The target was deoxyuridine 5'-triphosphate nucleotidohydrolase (dUTPase): MSCEFAEPNQNKILKLEQEQPVLRFAKLSDNAHTPTKGSKLAAGYDLKSAYDYIVEPHGKTLVLTDLQIALPSGCYGRIAPRSGLAAKNFIDVGAGVIDEDYRGNVGVLLFNFGKDEFKVSKGDRIAQLILERIFLPDLVECKSLDETDRGSNGFGSSGSQ

The starting design was a 63-residue minibinder: GLPPITDAQFEEILRKLRKYLKAIEAQIDGKAGYSDEEFAYIQREYARYKRLFVRYNIQKENQ

In silico complex, binder last:
């Protein structure tokens, strides 16, 4: 049995493209700081710490922002390193994916690979939030799949002759 | 089971992490000249050592 997909009609596609995507946010406490962009075309929004923390050498610390976010439809959020922390302080972030429907406190996991304490003060920029568009397709199970020009052969697979 | 990561092994993991993190930042900043293949290798090794860092920290929390 072949798989059939209903393509969105052009009116549905145009309607979705006309909507202005926004990143909605709410502050969970007076300690929260509005996300900011360093420039109009910056890749992400700076996330700022709601509290003071010390990230011990060789350790990890979850830094809370006290922000809730609501991602626009068809996006996920990625917590990424901010520039300037890696080579100087040996700080990295744990890769974080924020699903479209996540409404918890946005936290940033910091790793300290360095030999010195890394101090985080309230309002410090600790990461950036990047919004990335994704497809969210339904799964369709098929009995078999179409052959392609590549088929089951990768490069060199016929070399067994 | 995997054998526990020793403190000596962890020091080497940290050294590798610091080395690779500097290399990655230098490449992104345009200050290094790694080929695509070399940079992909560096990124994979960095990811592998990060997983070991996390495993060691979990190990310590469970002691």
């Amino acid at each position: 049995m072949s798989c059939e997909f209903a393509e969105p009609n052009q009116n549905k596609i145009l309607k979705l493209e006309q909507e202005q995507p926004v990143l909605r946010f709410a502050k969970l406490s007076d300690n929260a700081h509005t996300p900011t962009k360093g420039s109009k075309l910056a890749a992400g929004y700076d996330l700022k710490s709601a509290y003071d923390y010390i990230v011990e050498p060789h350790g990890k610390t979850l830094v809370l922002t006290d922000l809730q976010i609501a991602l626009p439809s068809g996006c996920y959020g990625r917590i990424a390193p901010r520039s300037g922390l890696a080579a100087k302080n040996f700080i990295d972030v744990g890769a974080g994916v924020i699903d479209e429907d996540y409404r918890g406190n946005v936290g940033v996991l910091l790793f300290n690979f360095g030999k010195d304490e890394f101090k985080v003060s309230k309002g410090d920029r600790i990461a950036q939030l990047i919004l990335e568009r994704i497809f969210l397709p339904d799964l369709v199970e098929c009995k078999s799949l179409d052959e392609t020009d590549r088929g089951s052969n990768g490069f060199g697979s016929s070399g067994s002759q | 089971g995997l054998p526990p990561i020793t403190d000596a092994q962890f020091e080497e993991i940290l050294r590798k992490l610091r080395k690779y993190l500097k290399a990655i930042e230098a490449q992104i900043d345009g200050k290094a000249g790694y080929s695509d293949e070399e940079f992909a290798y560096i990124q994979r090794e960095y990811a592998r050592y990060k997983r070991l860092f996390v495993r060691y920290n979990i190990q310590k929390e469970n002691q």

Two binder helices lay across a site with a hydrophobic middle, formed by target Ala86, Ala87, Phe90, Phe111 and Phe113. Target His58, Lys60 and Asp92 offered polar and charged partners nearby.

All structures and outcomes here were computed, not measured in an experiment. Each variant carried two substitutions in the binder and was compared with its parent, the best design up to that point.

## Variant 1: positions 21 and 54

Predicted binding was impaired in the Leu21→Ala, Val54→Arg variant. Binder Leu21 had rested against target Ala86 and Phe90; alanine kept Ala86 but exchanged Phe90 for Phe113. The new arginine retained valine's contact with target Phe111 and added a salt bridge to Asp92 and a hydrogen bond to the Val93 backbone.

Meanwhile, binder Tyr46 lost its hydrogen bond to target Asp92, and both it and binder Lys50 lost contact with target Phe113. A new polar interaction may gain little if it displaces an existing one, though the smaller side chain at 21 could also explain the decline. The starting design remained the parent.

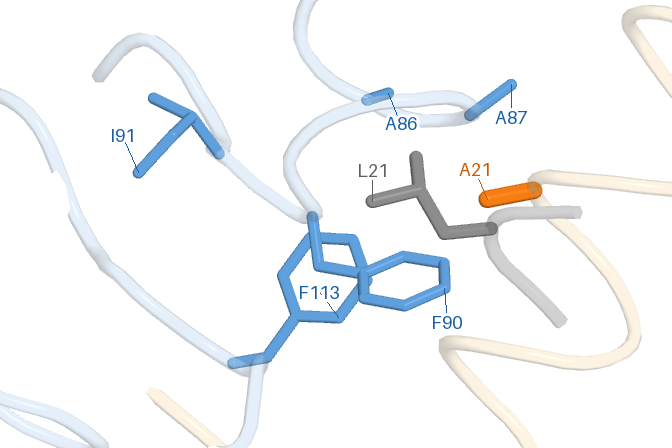
Leu21→Ala near target Ala86, Phe90 and Phe113, with the old side chain gray, the new one orange and target residues blue. The close-ups each come from a single predicted structure, whose polar contacts are dashed; the text follows the consensus of the predictions, so the two can differ.

## Variant 2: positions 22 and 57

Lys22→Leu with Asn57→His had a beneficial effect on predicted affinity. Leucine touched target Ala87 and Phe90 as lysine had, but without bringing a charge to that nonpolar patch. Binder Asn57 had only grazed target His58, Gly59 and Lys60, whereas histidine hydrogen-bonded to the His58 backbone and lay against the other two. Either change could have helped, and both were carried forward.

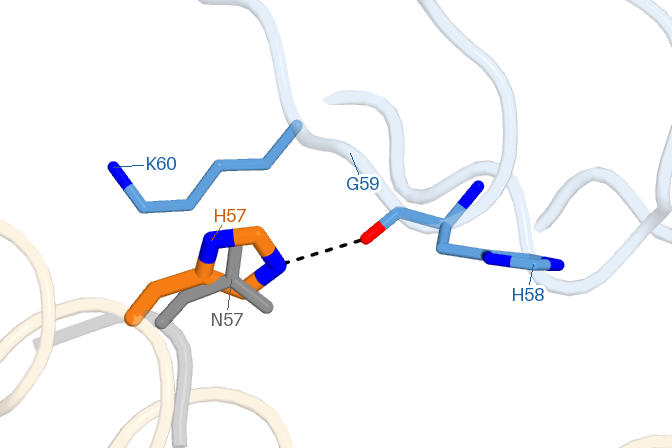
Asn57→His beside target His58, Gly59 and Lys60.

## Variant 3: positions 14 and 18

The Leu14→His, Arg18→Phe variant was predicted to be a far worse binder than the parent. Binder Leu14 had contacted target His58 and Phe113, while binder Arg18 had lain along target Phe90 and Phe113 and hydrogen-bonded to the latter's backbone. The variant could not be placed reliably, so its contacts were unknown. Phenylalanine's side chain cannot make that hydrogen bond, and histidine is more polar than leucine, so both were plausible causes. Neither was kept.

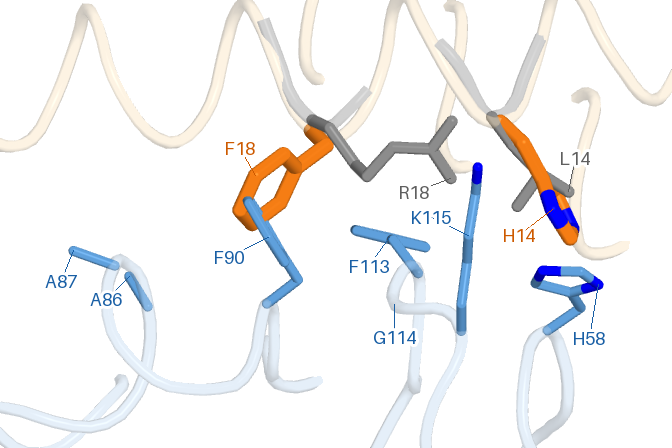
Leu14→His and Arg18→Phe, laid onto the parent's pose, near target His58, Phe90 and Phe113.

## Variant 4: positions 18 and 61

With Arg18→Phe and Glu61→Asp, the design was expected to bind far less strongly than the parent. No dependable arrangement of the complex emerged. Binder Glu61 had formed a salt bridge with target Lys60, which the shorter aspartate might struggle to reach. A second large decline involving Arg18→Phe cast suspicion on that substitution, although it was never tested alone. The parent was retained.

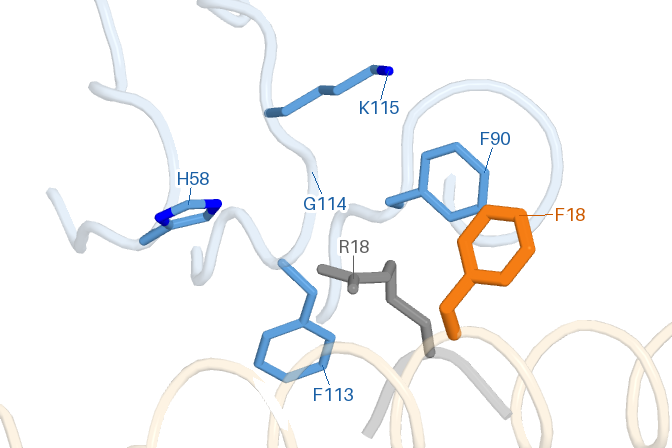
Arg18→Phe near target Phe90, Phe113 and Lys115.

## Variant 5: positions 14 and 22

The modelled complex with the Leu14→Tyr, Leu22→Tyr variant was far weaker than the parent's, and its geometry was uncertain. Binder Leu14 had fitted against target His58 and Phe113, and binder Leu22 against target Ala87 and Phe90. Tyrosine's rigid ring and hydroxyl may have been too bulky or polar for one or both places. Both leucines stayed.

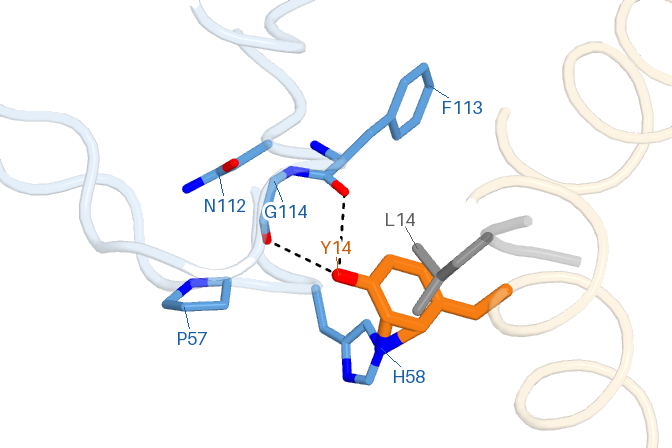
Leu14→Tyr near target His58, Asn112 and Phe113.

## Variant 6: positions 16 and 46

Lys16→Glu with Tyr46→His impaired predicted binding. Binder position 16 made no steady target contact before or after. Histidine preserved tyrosine's hydrogen bond to target Asp92 but gave up its packing against Asp92 and Phe113.

Elsewhere, binder Leu21 gained contacts with target Asp92 and Phe113, and binder Glu25 bonded to the target's Gly84 backbone, while binder Val54 and His57 lost touch with target Phe111 and Gly59, respectively. These mixed shifts did not clearly explain the result, and the variant was dropped.

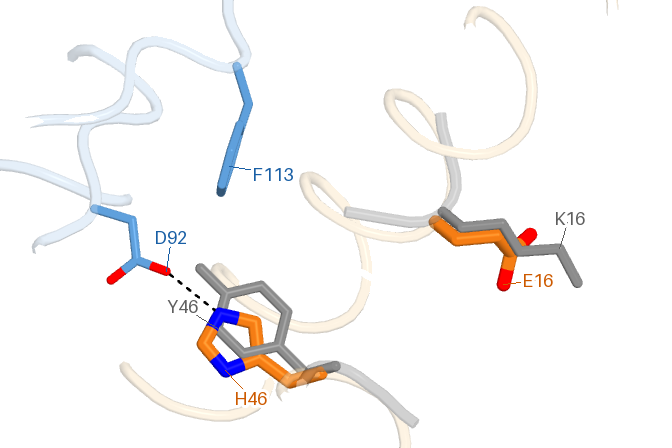
Tyr46→His and Lys16→Glu, shown with target Asp92 and Phe113.

## Variant 7: positions 14 and 61

The effect of Leu14→Phe and Glu61→Met on computed affinity was severely detrimental, and the binder's placement was unresolved. Neutral methionine could not replace glutamate's salt bridge to target Lys60. Phenylalanine was also the third ring at binder position 14 to accompany a large decline, suggesting that the space beside target His58 and Phe113 suited leucine's shape. The parent stood.

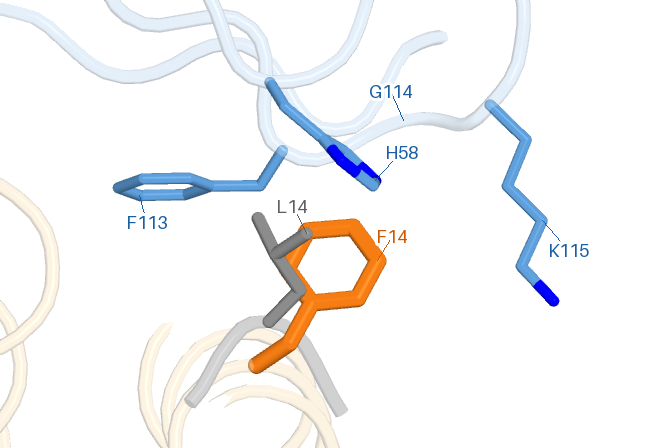
Leu14→Phe beside target His58 and Phe113.

## Variant 8: positions 17 and 21

Leu17→Thr with Leu21→Ile gave a worse predicted binder than the parent. Threonine still reached target Phe113, and isoleucine kept target Ala86 and Phe90 while adding Phe113. Binder Glu25 gained contact with target Ala86 but lost its hydrogen bond to the Ala87 backbone.

Both new residues branch at the beta carbon and favor helices less than leucine does, so they may have carried a cost despite preserving contacts. Neither was adopted.

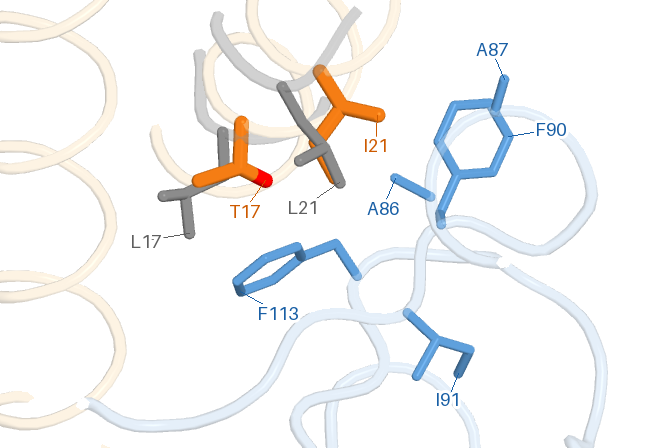
Leu17→Thr and Leu21→Ile near target Ala86, Phe90 and Phe113.

## Variant 9: positions 17 and 50

The Leu17→Gln, Lys50→Gly variant was predicted to bind far less strongly than the parent, with no trustworthy position on the target. Both original residues had touched target Phe113, and the lysine had formed a salt bridge with target Asp92. Glycine removes that charge and tends to loosen a helix, while glutamine puts a polar group where leucine had met an aromatic ring. Either could explain the decline, and both were discarded.

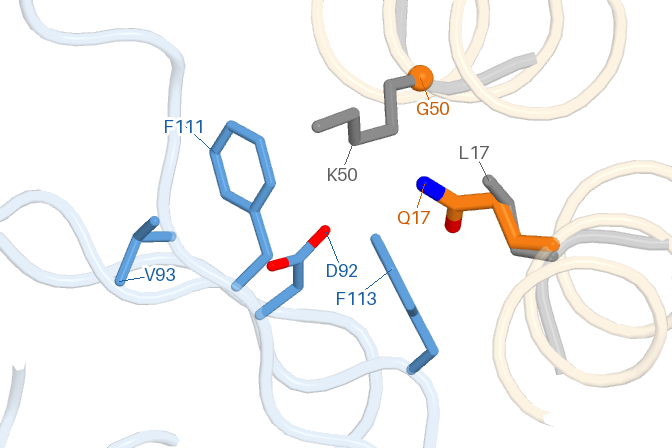
Leu17→Gln and Lys50→Gly, laid onto the parent's pose, near target Asp92, Phe111 and Phe113.

## Variant 10: positions 25 and 46

The complex with the Glu25→Met, Tyr46→His variant was predicted to be tighter than the parent's. Glutamate had touched target Ala87 and hydrogen-bonded to its backbone; methionine instead settled against target Pro81, Ser83 and Ala86. Histidine again kept only the hydrogen bond to target Asp92. Binder Leu21 gained contact with target Asp92, binder Lys50 bonded to the target's Val93 backbone, and binder Arg18 was no longer close to the like charge of target Lys115.

Tyr46→His had accompanied a decline from this same parent in variant 6, so its partner substitution mattered. Methionine's flexible, nonpolar chain was a plausible source of the gain, but histidine's own effect remained unknown. Both entered the new parent.

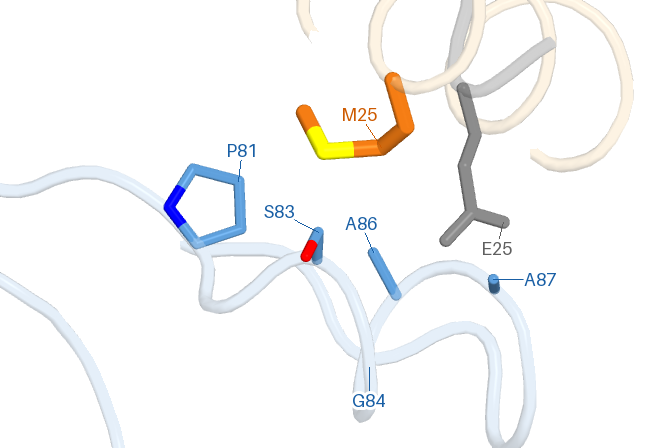
Glu25→Met near target Pro81, Ser83, Ala86 and Ala87.

## Variant 11: positions 21 and 57

Modelled binding was greatly impaired by Leu21→Ala with His57→Val, and the new contacts could not be established. Binder Leu21 had spanned target Ala86, Phe90 and Asp92, a surface alanine would probably cover poorly. Binder His57 had touched target Gly59 and Lys60 and bonded to the His58 backbone, a bond valine's side chain cannot form. The parent was unchanged.

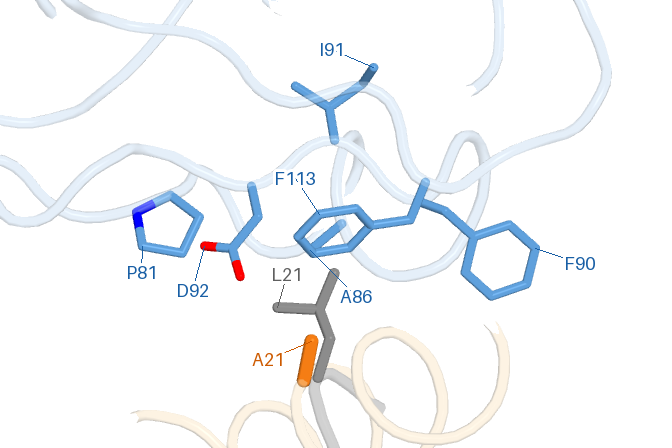
Leu21→Ala, laid onto the parent's pose, near target Ala86, Phe90 and Asp92.

## Variant 12: positions 46 and 57

His46→Phe with His57→Asn was strongly detrimental to predicted affinity. Phenylalanine lay against target Asp92 and Phe113 but lost the hydrogen bond to Asp92. Asparagine kept the bond to the target's His58 backbone but lost contact with Gly59 and Lys60. Binder Arg18 also returned to the vicinity of target Lys115.

A nonpolar ring beside a carboxylate, thinner packing at 57 and charge repulsion may each have contributed. Both histidines were retained.

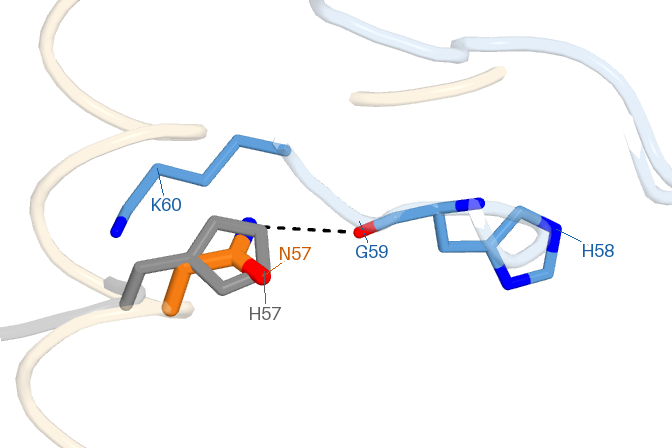
His57→Asn beside target His58, Gly59 and Lys60.

## Variant 13: positions 18 and 50

The Arg18→Lys, Lys50→Arg variant was computed to be a far worse binder than the parent. Lysine at 18 still touched target Phe90 and Phe113 but lacked the backbone hydrogen bond. Arginine at 50 kept the bond to target Val93 and contact with Phe111, yet lost the Asp92 salt bridge and the Phe113 contact.

A new hydrogen bond between binder Asp29 and target Ser83 evidently did not compensate. Both swaps preserved charge, which suggested that side-chain reach and geometry mattered too. Neither was kept.

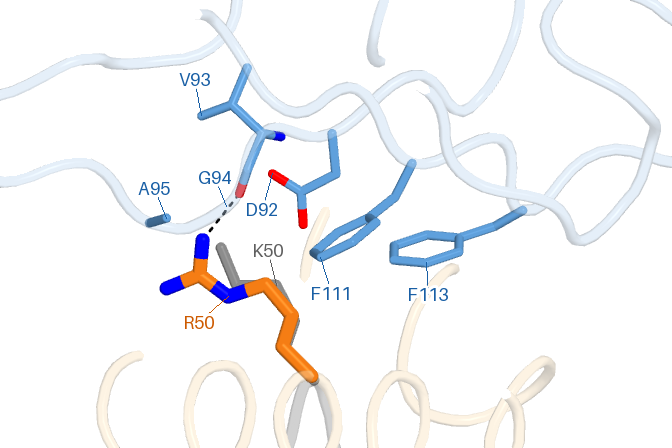
Lys50→Arg near target Asp92, Val93, Phe111 and Phe113.

## Variant 14: positions 28 and 54

With Ile28→Glu and Val54→Leu, the design was expected to bind more strongly than the parent. Neither residue at binder position 28 engaged the target steadily. Leucine kept valine's contact with target Phe111 and also reached Lys60, while binder Lys50 lost contact with target Phe113. The longer aliphatic chain may have filled the space better, though an indirect benefit from position 28 could not be excluded. Both were carried forward.

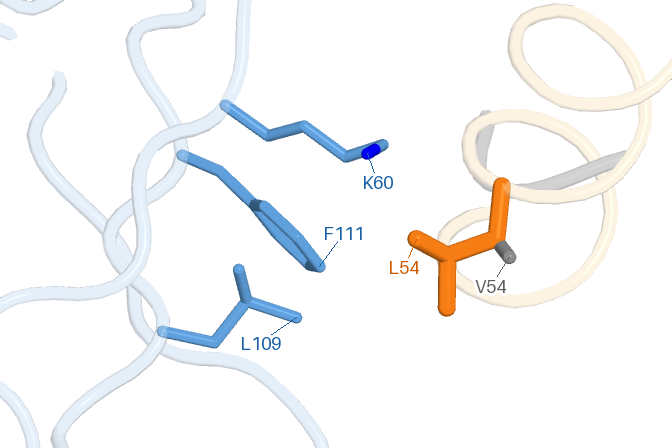
Val54→Leu near target Lys60, Leu109 and Phe111.

## Variant 15: positions 14 and 21

The complex with the Leu14→Thr, Leu21→Glu variant was predicted to be far weaker than the parent's, and no reliable structure was obtained. Glutamate introduced a negative charge where leucine had touched target Ala86, Phe90 and Asp92, inviting both a desolvation cost and repulsion. Threonine probably offered target His58 and Phe113 less nonpolar surface than leucine had. The variant was set aside.

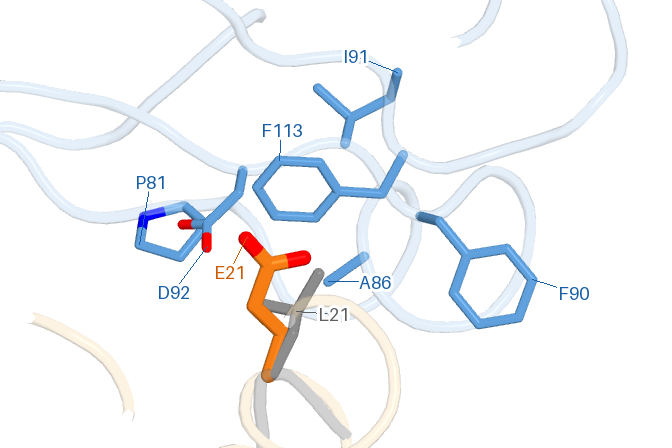
Leu21→Glu, laid onto the parent's pose, near target Ala86, Phe90 and Asp92.

## Variant 16: positions 18 and 54

Arg18→Ile with Leu54→Tyr impaired predicted binding. Isoleucine maintained contact with target Phe90 and Phe113 but lost the backbone hydrogen bond. Tyrosine kept target Lys60 while trading Phe111 for Leu109. Either loss may have outweighed a new contact between binder Leu21 and target Phe113, and the parent was retained.

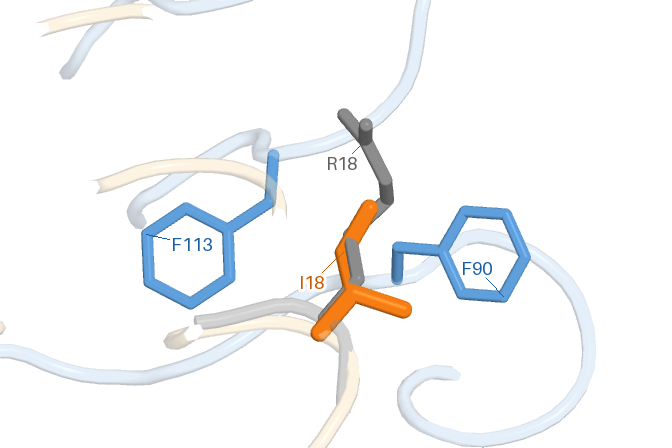
Arg18→Ile beside target Phe90 and Phe113.

## What the predictions favor

The best design was variant 14, which had a confidently modelled interface and was predicted to bind far better than the start. It carried Lys22→Leu, Glu25→Met, Ile28→Glu, Tyr46→His, Val54→Leu and Asn57→His.

Its sequence was: GLPPITDAQFEEILRKLRKYLLAIMAQEDGKAGYSDEEFAYIQREHARYKRLFLRYHIQKENQ

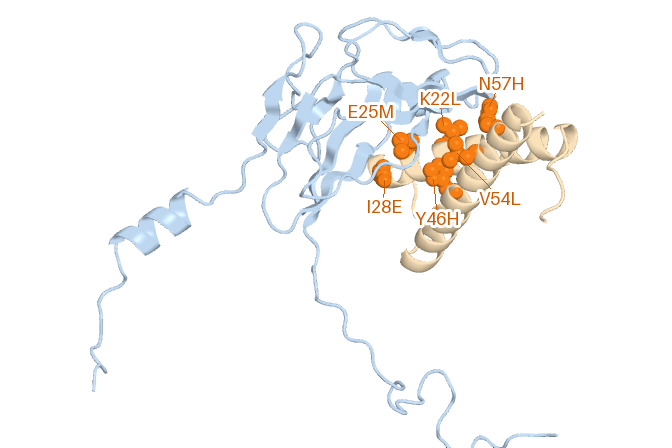
The final complex, with the target pale blue, the binder pale orange and side chains that differ from the start as orange spheres.

Because substitutions came in pairs, preferences at single positions are inferences. On the binder's first helix, the predictions favor leucines at 14, 17, 21 and 22 over target His58, Phe113, Phe90, Ala86 and Ala87, with methionine at 25 reaching target Pro81 and Ser83. On the second, they favor leucine at 54 against target Lys60 and Phe111. Binder Phe10 and Phe53 also supplied packing but were never varied.

Around this core, they favor specific polar partners: arginine at 18 for the target's Phe113 backbone, a hydrogen-bonding side chain such as histidine at 46 and lysine at 50 for target Asp92, histidine at 57 for the target's His58 backbone, and glutamate at 61 for target Lys60. They disfavor rings at 14, small, polar or beta-branched replacements for the leucines at 14, 17 and 21, and substitutions that give up these polar links, even when the charge is preserved.